# Minibinder design against a Sphingomonadaceae DUF306 protein

The target is a DUF306 domain-containing protein from Sphingomonadaceae.

Target sequence: MRAAFLAFCLLSPLSACSIQGEDSPLSRTTWRFALIDGQPPDSRDARLSFEGRKVGVQVGCNRMDGPWRIEEERLIAGPLALTEMTCTRPAWDQEKAVNALLVATPRFAIEGNHMILQSSGHTAELVREGGPIERPTDTAEGR

Starting binder sequence: NDLSEEELERMFKNAEEFMRKFFGAARVEVSGLEYDPDNGNFGYAKYKMFDEKQKMKKYFVSMSREMIEQFVNAQ

Backbone model:
């Protein structure tokens, strides 16, 4: 009985503590912005990605990245590190809006390939980019 | 809710320690504070981060009230 207890403890808690971002509906996903506060993004490459323990965001000319986690239906993203380049309008305004949205720990909702991020001051609508890119290998090999 | 100057200083120290660990910086310095009145939060503090060779990286870090509560309570 004691040996089984020890084996169970060694198996579970020590290895699991380091992997946060792989247990969520956002893990390993990439999203393109469709609307930022009701307006289409200035850049068609505006996107939000979740890779491991980092969320990455690029809307204007600066990239934002930082830690992320989910608490119930809220995305907690940050503190966010940003580069400091001067952007032109309207990309600069949209970058500020997305930054303000993310620091406000927005609620998220996913329906199919669509996601809505919403805070009291800002809203973004996003579309899943390309889905998981595992199909070519699985399809080619005989799945 | 406004925070006292002492509460702000403590939060900046806690945030410095978190960012040093998360971003792998050898040293972190606070360089400024900006707030966003439209957001109702502090907005964000500016930090300078240095690598092991003391090469400065320019970073701009956002911190909301809820992020402060999450990280302070985790300390």
């Amino acid at each position: 009985m004691r040996a089984a207890f020890l084996a169970f403890c060694l198996l579970s808690p020590l290895s699991a503590c380091s992997i946060q971002g792989e247990d969520s509906p956002l893990s390993r996903t990439t999203w393109r912005f469709a609307l930022i506060d009701g307006q289409p993004p200035d850049s068609r490459d505006a996107r939000l990605s979740f890779e491991g323990r980092k969320v990455g965001v690029q809307v204007g000319c600066n990239r934002m990245d930082g830690p992320w986690r989910i608490e119930e239906e809220r995305l907690i993203a940050g503190p966010l590190a940003l580069t400091e380049m001067t952007c032109t309008r309207p990309a600069w305004d949209q970058e500020k809006a997305v930054n303000a949205l993310l620091v406000a720990t927005p609620r998220f909702a996913i329906e199919g390939n669509h996601m809505i991020l919403q805070s009291s001051g800002h809203t973004a609508e996003l579309v899943r980019e390309g889905g998981p890119i595992e199909r070519p290998t699985d399809t080619a090999e005989g799945r | 809710n406004d925070l006292s100057e002492e509460e702000l200083e403590r939060m900046f120290k806690n945030a410095e320690e978190f960012m040093r660990k998360f971003f792998g910086a050898a040293r972190v310095e606070v360089s400024g504070l900006e707030y966003d009145p439209d957001n109702g939060n502090f907005g964000y503090a500016k930090y300078k981060m240095f690598d092991e060779k003391q090469k400065m990286k320019k970073y701009f870090v956002s911190m909301s009230r809820e992020m402060i509560e999450q990280f302070v309570n985790a300390q």

All structures and outcomes here are computed predictions, and none has been tested by experiment.

## The two helices and the pairing strand

Round 1 makes F22->V + Y59->F + V61->I + E66->K in the starting binder. F22, on helix 1, rests against target K54, G66 and P67. On strand 3, Y59 touches target A81 and V61 touches target P79, while E66 on helix 2 hydrogen-bonds to target T105. The variant is a poorer predicted binder and cannot be placed reliably on the target. No single substitution can be blamed, and the start remains the parent, the best design so far.

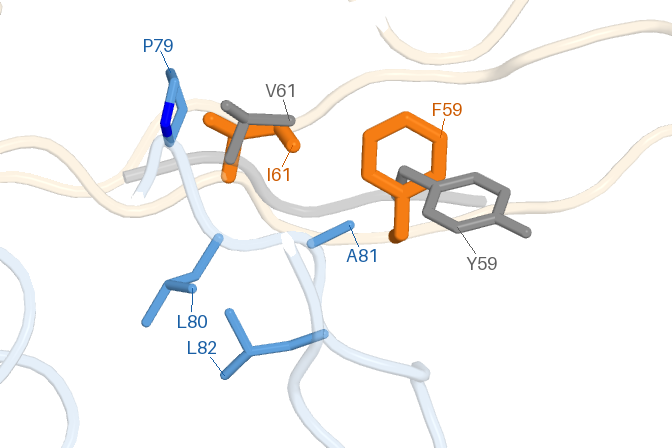
V61->I and Y59->F near target P79, L80, A81 and L82, with old side chains in gray, new ones in orange and target residues in blue. Throughout, dashed lines are the polar contacts of just the one model drawn; the text follows the consensus of the predictions, so the two can differ.

Round 2 tries Q70->M on helix 2, where the glutamine hydrogen-bonds to target R69 and E71 and touches target I76. The substitution is predicted to be harmless, but brings no gain and is not kept. M70 makes no lasting contact, and binder M67 trades target V103 for P79. The glutamine's hydrogen bonds seem to add little, perhaps because water serves these polar groups equally well.

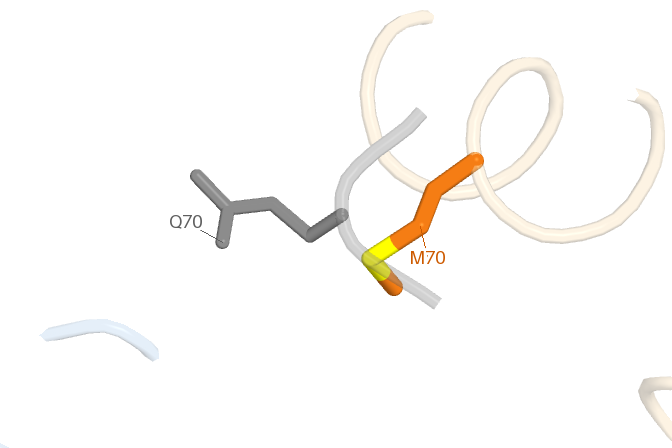
Q70->M, with the old binder overlaid on the new pose and no target residue near enough to draw.

Round 3 combines F22->D + F60->I + S64->Y + Q70->H. Besides the F22 and Q70 contacts already described, this involves two sites on strand 3: F60 lies against target L82 and pairs with its backbone, and S64 grazes target V103. The modelled interface deteriorates, with no dependable binding position, and the set is dropped. Putting a short, charged side chain in place of the F22 ring is one plausible cause.

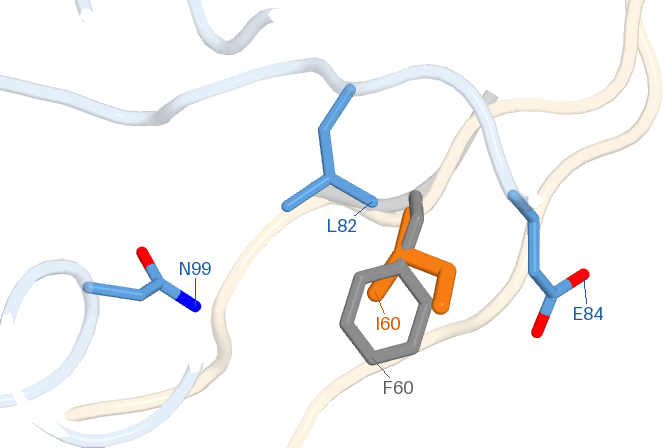
F60->I beside target L82, E84 and N99.

Round 4 makes F22->I alone, replacing the ring that covers target K54, G66 and P67. This design is predicted to bind more weakly and is discarded. It too has no well-defined placement. Hydrophobicity alone appears insufficient here: a flat ring can probably lie across the target's glycine and proline in a way that a shorter, branched side chain cannot.

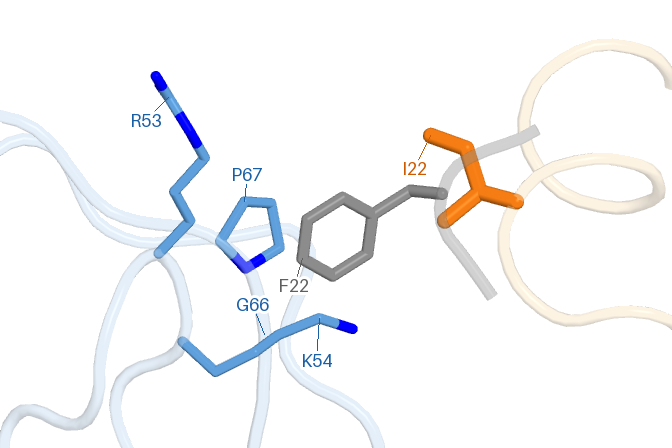
F22->I with target R53, K54, G66 and P67.

Round 5 tests Q70->L, again replacing the binder's link to target R69, E71 and I76. The variant comes out level in the prediction, so the parent stays. Like methionine, leucine finds no steady partner, and binder M67 again moves from target V103 to P79. This supports the idea that the contacts at position 70 are dispensable.

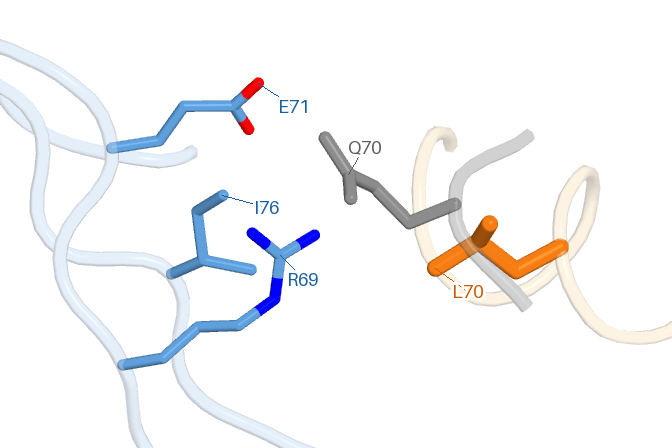
Q70->L with target R69, E71 and I76.

## The binder's sheet and the surface around target P79

Round 6 introduces F42->I + F60->K + V61->L + M67->W. F42, on strand 2, has no stable contact with the target. F60 sits on target L82, V61 on target P79, and M67 of helix 2 on target G78 and V103. The modelled interface improves greatly, and this design becomes the parent.

The binder settles into a shifted position. I42 reaches target A100 and V103, and K60 keeps the backbone bond to target L82 while lying against target E84. L61 stays on target P79, and W67 covers target G78 and P79. Elsewhere, binder F22 adds target R53, binder D36 forms a salt bridge with target K96, and binder Y47 meets target A81. The gain may come from better seating of the sheet against the target's helix, but it belongs to the four substitutions together.

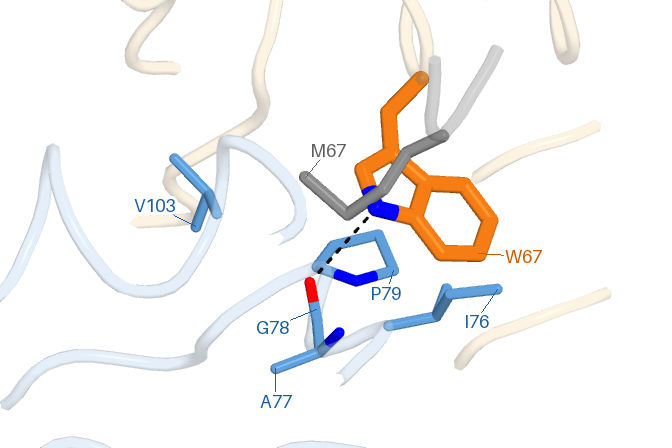
M67->W among target I76, A77, G78, P79 and V103.

Round 7 applies F22->I + K60->L + S64->N + F71->Y. In the new parent, F22 spans target R53, K54, G66 and P67, and K60 meets target L82 and E84. S64 brushes target V103, and F71 on helix 2 touches target P79. The variant comes out far behind in the prediction and is rejected. With no trustworthy placement, its contacts cannot be read. F22->I is the leading suspect given round 4, though the others may contribute.

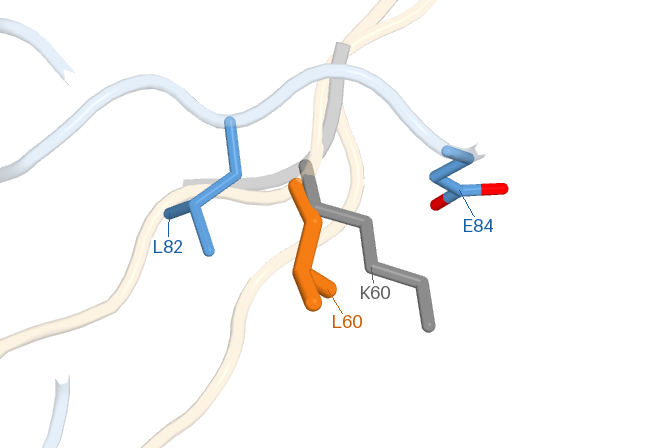
K60->L next to target L82 and E84.

Round 8 makes Y47->M on strand 2, where the tyrosine touches target A81. The substitution is predicted to be helpful and is carried forward in a new parent. M47 also touches target A81, and binder K60 now packs against target L82 as well. A slimmer, flexible side chain may let the neighboring strands fit more closely, although the contacts change too little to establish this.

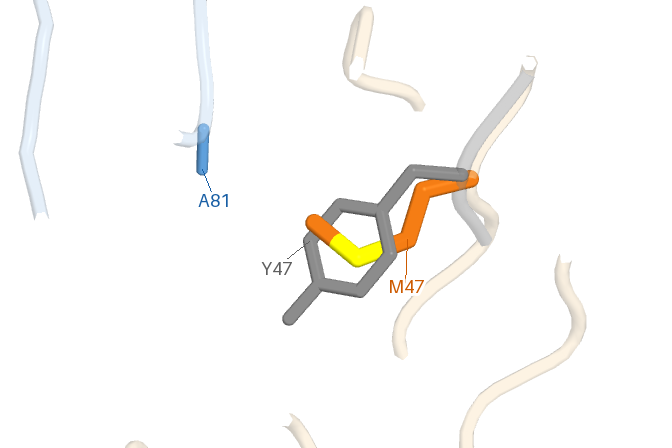
Y47->M beside target A81.

Round 9 brings together V30->I + P37->E + Q54->G + W67->Q. The first three sites, on strand 1, a loop and strand 3, have no regular contact with the target, whereas W67 covers target G78 and P79. Predicted binding is essentially unchanged, and the parent is retained. Q67 still touches target G78 and hydrogen-bonds to the backbone of target A77, which may offset the lost packing on the proline.

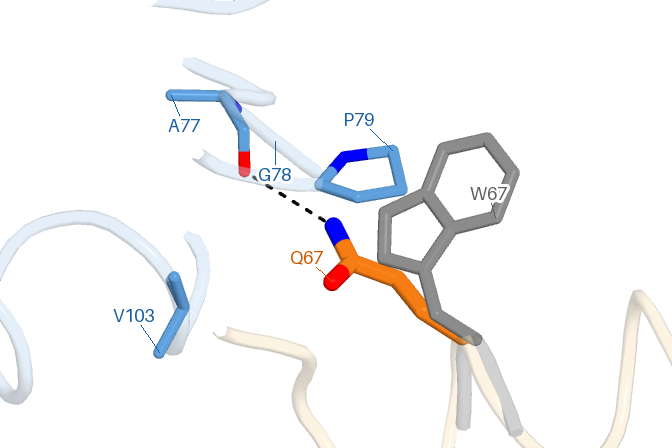
W67->Q with target A77, G78, P79 and V103.

Round 10 tests K60->I, where the lysine lies along target L82 and E84 and shares a backbone hydrogen bond with the former. The modelled interface holds steady, and the substitution is not adopted. I60 keeps that bond and the contact with target E84. Strand pairing uses main-chain atoms, which probably explains why the positive charge is not needed.

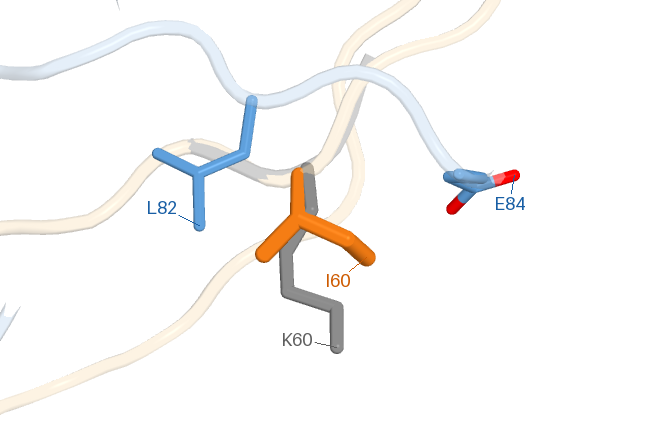
K60->I alongside target L82 and E84.

Round 11 makes W67->M, restoring the starting residue where the tryptophan covers target G78 and P79. The result is an equally good predicted binder, and the parent keeps W67. Methionine touches both residues and target V103 too. A large ring therefore seems unnecessary in this parent, even though it arrived with the large gain of round 6.

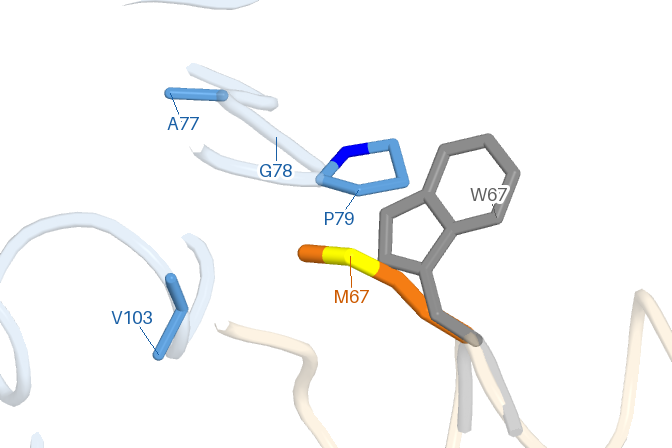
W67->M against target A77, G78, P79 and V103.

## The loop facing target K96, and strand 3

Round 12 combines D36->Q + L61->F + S64->Y + W67->M. Loop residue D36 has a salt bridge to target K96, L61 rests on target P79, S64 skims target V103, and W67 covers target G78 and P79. The design is predicted to bind more weakly and is set aside.

Q36 touches target K96 without a charge pair, F61 and M67 keep their predecessors' partners, and Y64 reaches target V103 and A104. However, binder K60 and S62 both stop packing against target L82. The bulkier rings at 61 and 64 may disturb the fit of strand 3, though neither is tested alone.

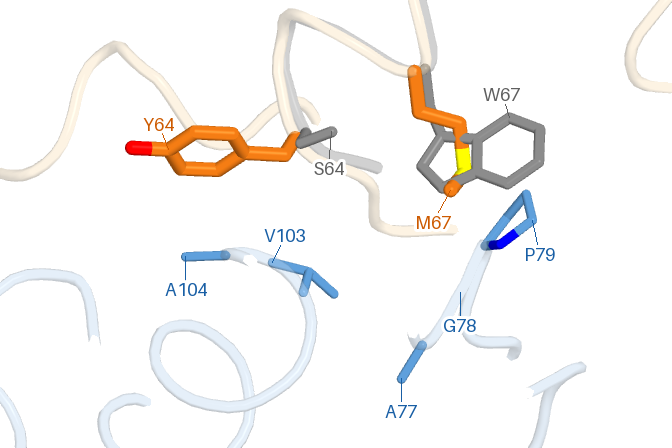
W67->M and S64->Y with target A77, G78, P79, V103 and A104.

Round 13 makes only D36->V, replacing a salt-bridge partner of target K96 with a small hydrophobic residue. The change is predicted to be harmless, and the parent stands. V36 has no persistent contact, and nearby binder D38 also loses its salt bridge to target K96. These charge pairs apparently contribute little, as is common for salt bridges exposed to water.

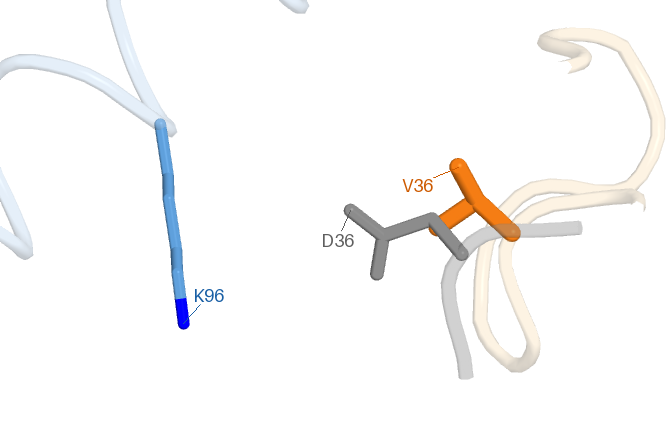
D36->V near target K96.

Round 14 tries Y59->F, removing the hydroxyl from a ring that lies along target A81, L82 and T83. The variant comes out neither ahead nor behind in the prediction and is not kept. Phenylalanine touches the same residues, suggesting that the hydroxyl does little for this packing.

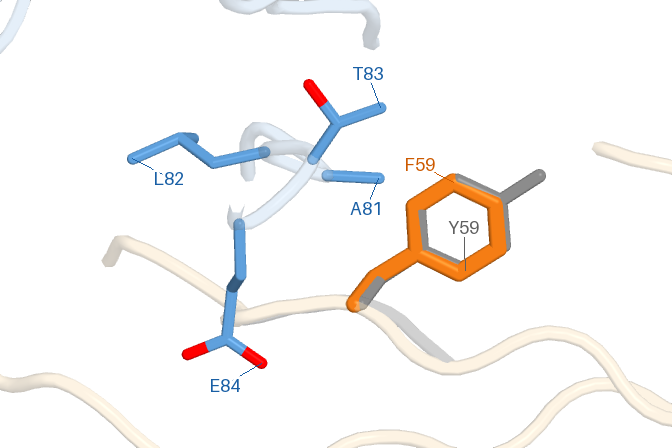
Y59->F along target A81, L82, T83 and E84.

Round 15 tests D36->E, lengthening the acidic side chain that pairs with target K96. The modelled interface is about as good as before, so D36 stays. Despite its charge, E36 holds no steady contact, and the bridge from binder D38 to target K96 disappears too. The pairing seems sensitive to side-chain length, yet matters little to predicted binding.

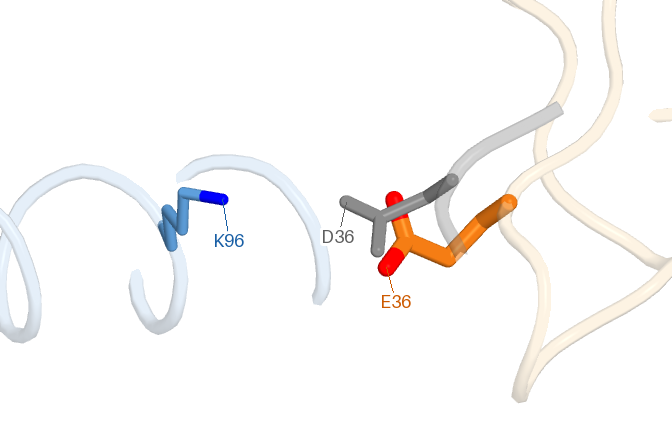
D36->E near target K96.

Round 16 makes I42->V + Y59->R + K60->L + N73->K. I42 touches target A100 and V103, Y59 runs along target A81 to T83, and K60 meets target L82 and E84. N73 on helix 2 has no consistent partner. The variant is predicted to bind about as tightly as the parent, which is retained.

V42 keeps only target A100, R59 preserves the tyrosine's contacts, and L60 keeps the backbone bond and target E84. Binder S62 no longer packs against target L82, so that loss alone is unlikely to explain round 12.

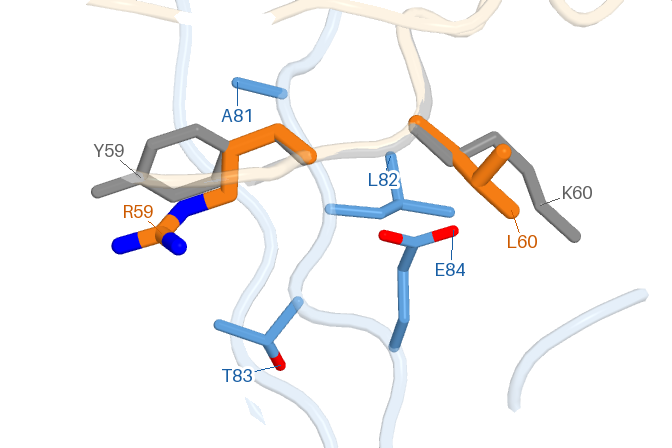
Y59->R and K60->L with target A81, L82, T83 and E84.

## Helix 1 and the target stretch from P79 to E84

Round 17 applies F18->W + D36->A + K60->I + L61->S. F18 on helix 1 touches target P67 and P79, D36 pairs with target K96, K60 lies along target L82 and E84, and L61 rests on target P79. The combination is predicted to be harmful and goes no further.

W18 keeps both prolines, and I60 behaves as in round 10. The salt bridges to target K96 vanish, as does the packing of binder S62 on target L82. S61 gives up target P79 for a hydrogen bond to the backbone of target L80. Since single changes at 36 and 60 are tolerated, lost hydrophobic packing at 61 is a likely cause, though the larger ring at 18 cannot be excluded.

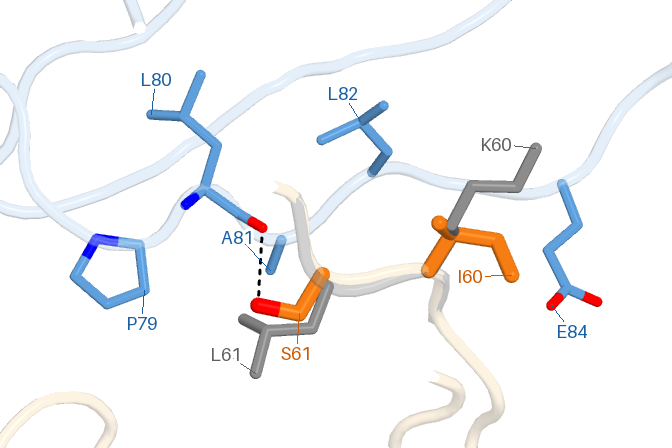
K60->I and L61->S with target P79, L80, A81, L82 and E84.

Round 18 introduces F23->Y + P37->E + Q54->G + W67->M. F23 on helix 1 touches target D65 and A81, W67 covers target G78 and P79, and the other two sites lack steady contacts. The prediction puts the variant level with the parent, and nothing is carried forward. Y23 hydrogen-bonds to both the backbone and side chain of target D65, and M67 adds target V103. These gains may be offset as binder M47 and S62 lose their packing on target A81 and L82, respectively.

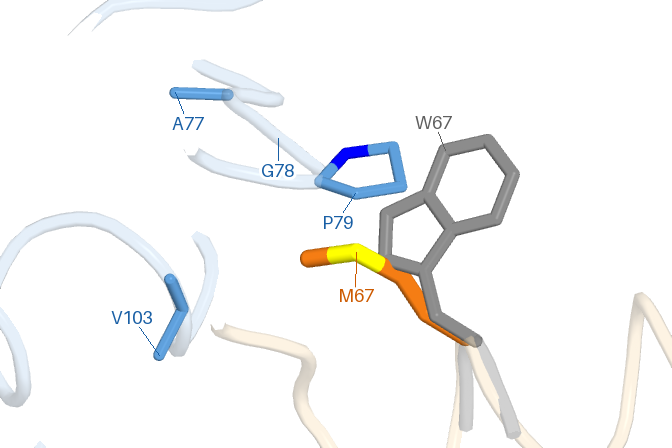
W67->M beside target A77, G78, P79 and V103.

Round 19 isolates Y59->R, replacing the ring along target A81, L82 and T83. It is predicted to be harmless, and the parent is unchanged. Arginine keeps those contacts, although binder M47 loses target A81. Its long hydrocarbon stem probably supplies much the same packing as the ring.

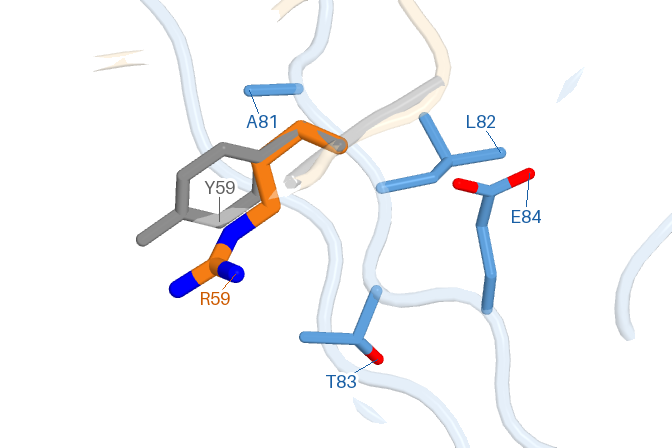
Y59->R along target A81, L82, T83 and E84.

## The interface as a whole

The best design is the parent from round 8, which carries F42->I + Y47->M + F60->K + V61->L + M67->W. It is a far better predicted binder than the start, and its interface is modelled with confidence.

Final binder sequence: NDLSEEELERMFKNAEEFMRKFFGAARVEVSGLEYDPDNGNIGYAKMKMFDEKQKMKKYKLSMSREWIEQFVNAQ

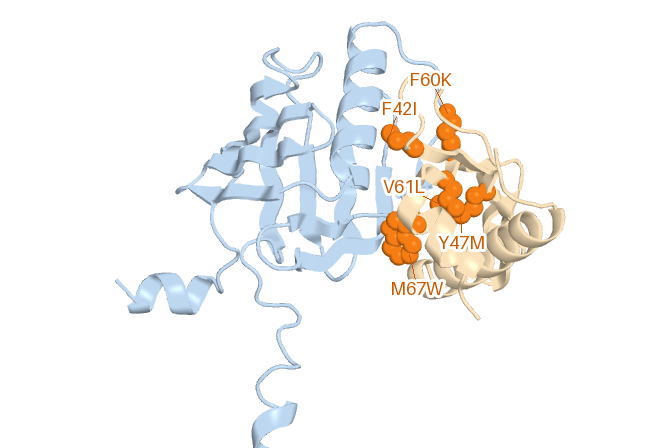
The whole final complex, with the target in pale blue, the binder in pale orange and side chains that differ from the start as orange spheres.

The predictions favor a binder that pairs a strand with the target and surrounds target P79 with hydrophobic side chains. Binder K60 and S62 make the backbone bonds to target L82 and L80, while binder F18, M19, L61, M63, W67 and F71 gather around the proline. Binder Y44 and S62 add hydrogen bonds to target N99.

The clearest side-chain preferences in the binder are phenylalanine at 22, over target G66 and P67, and methionine in place of tyrosine at 47. Leucine at 61 and a small branched residue at 42, facing target A100, also look favorable, though the evidence comes only from combined substitutions. Binder positions 36, 59, 60, 67 and 70 accept quite different side chains with little predicted effect.

The main thing to avoid is replacing the ring at binder position 22 with a branched or acidic side chain, since every such variant loses its defined placement. Serine or phenylalanine at 61 and larger residues at 64 also deserve caution, as they appear only in combinations that are predicted to bind more weakly.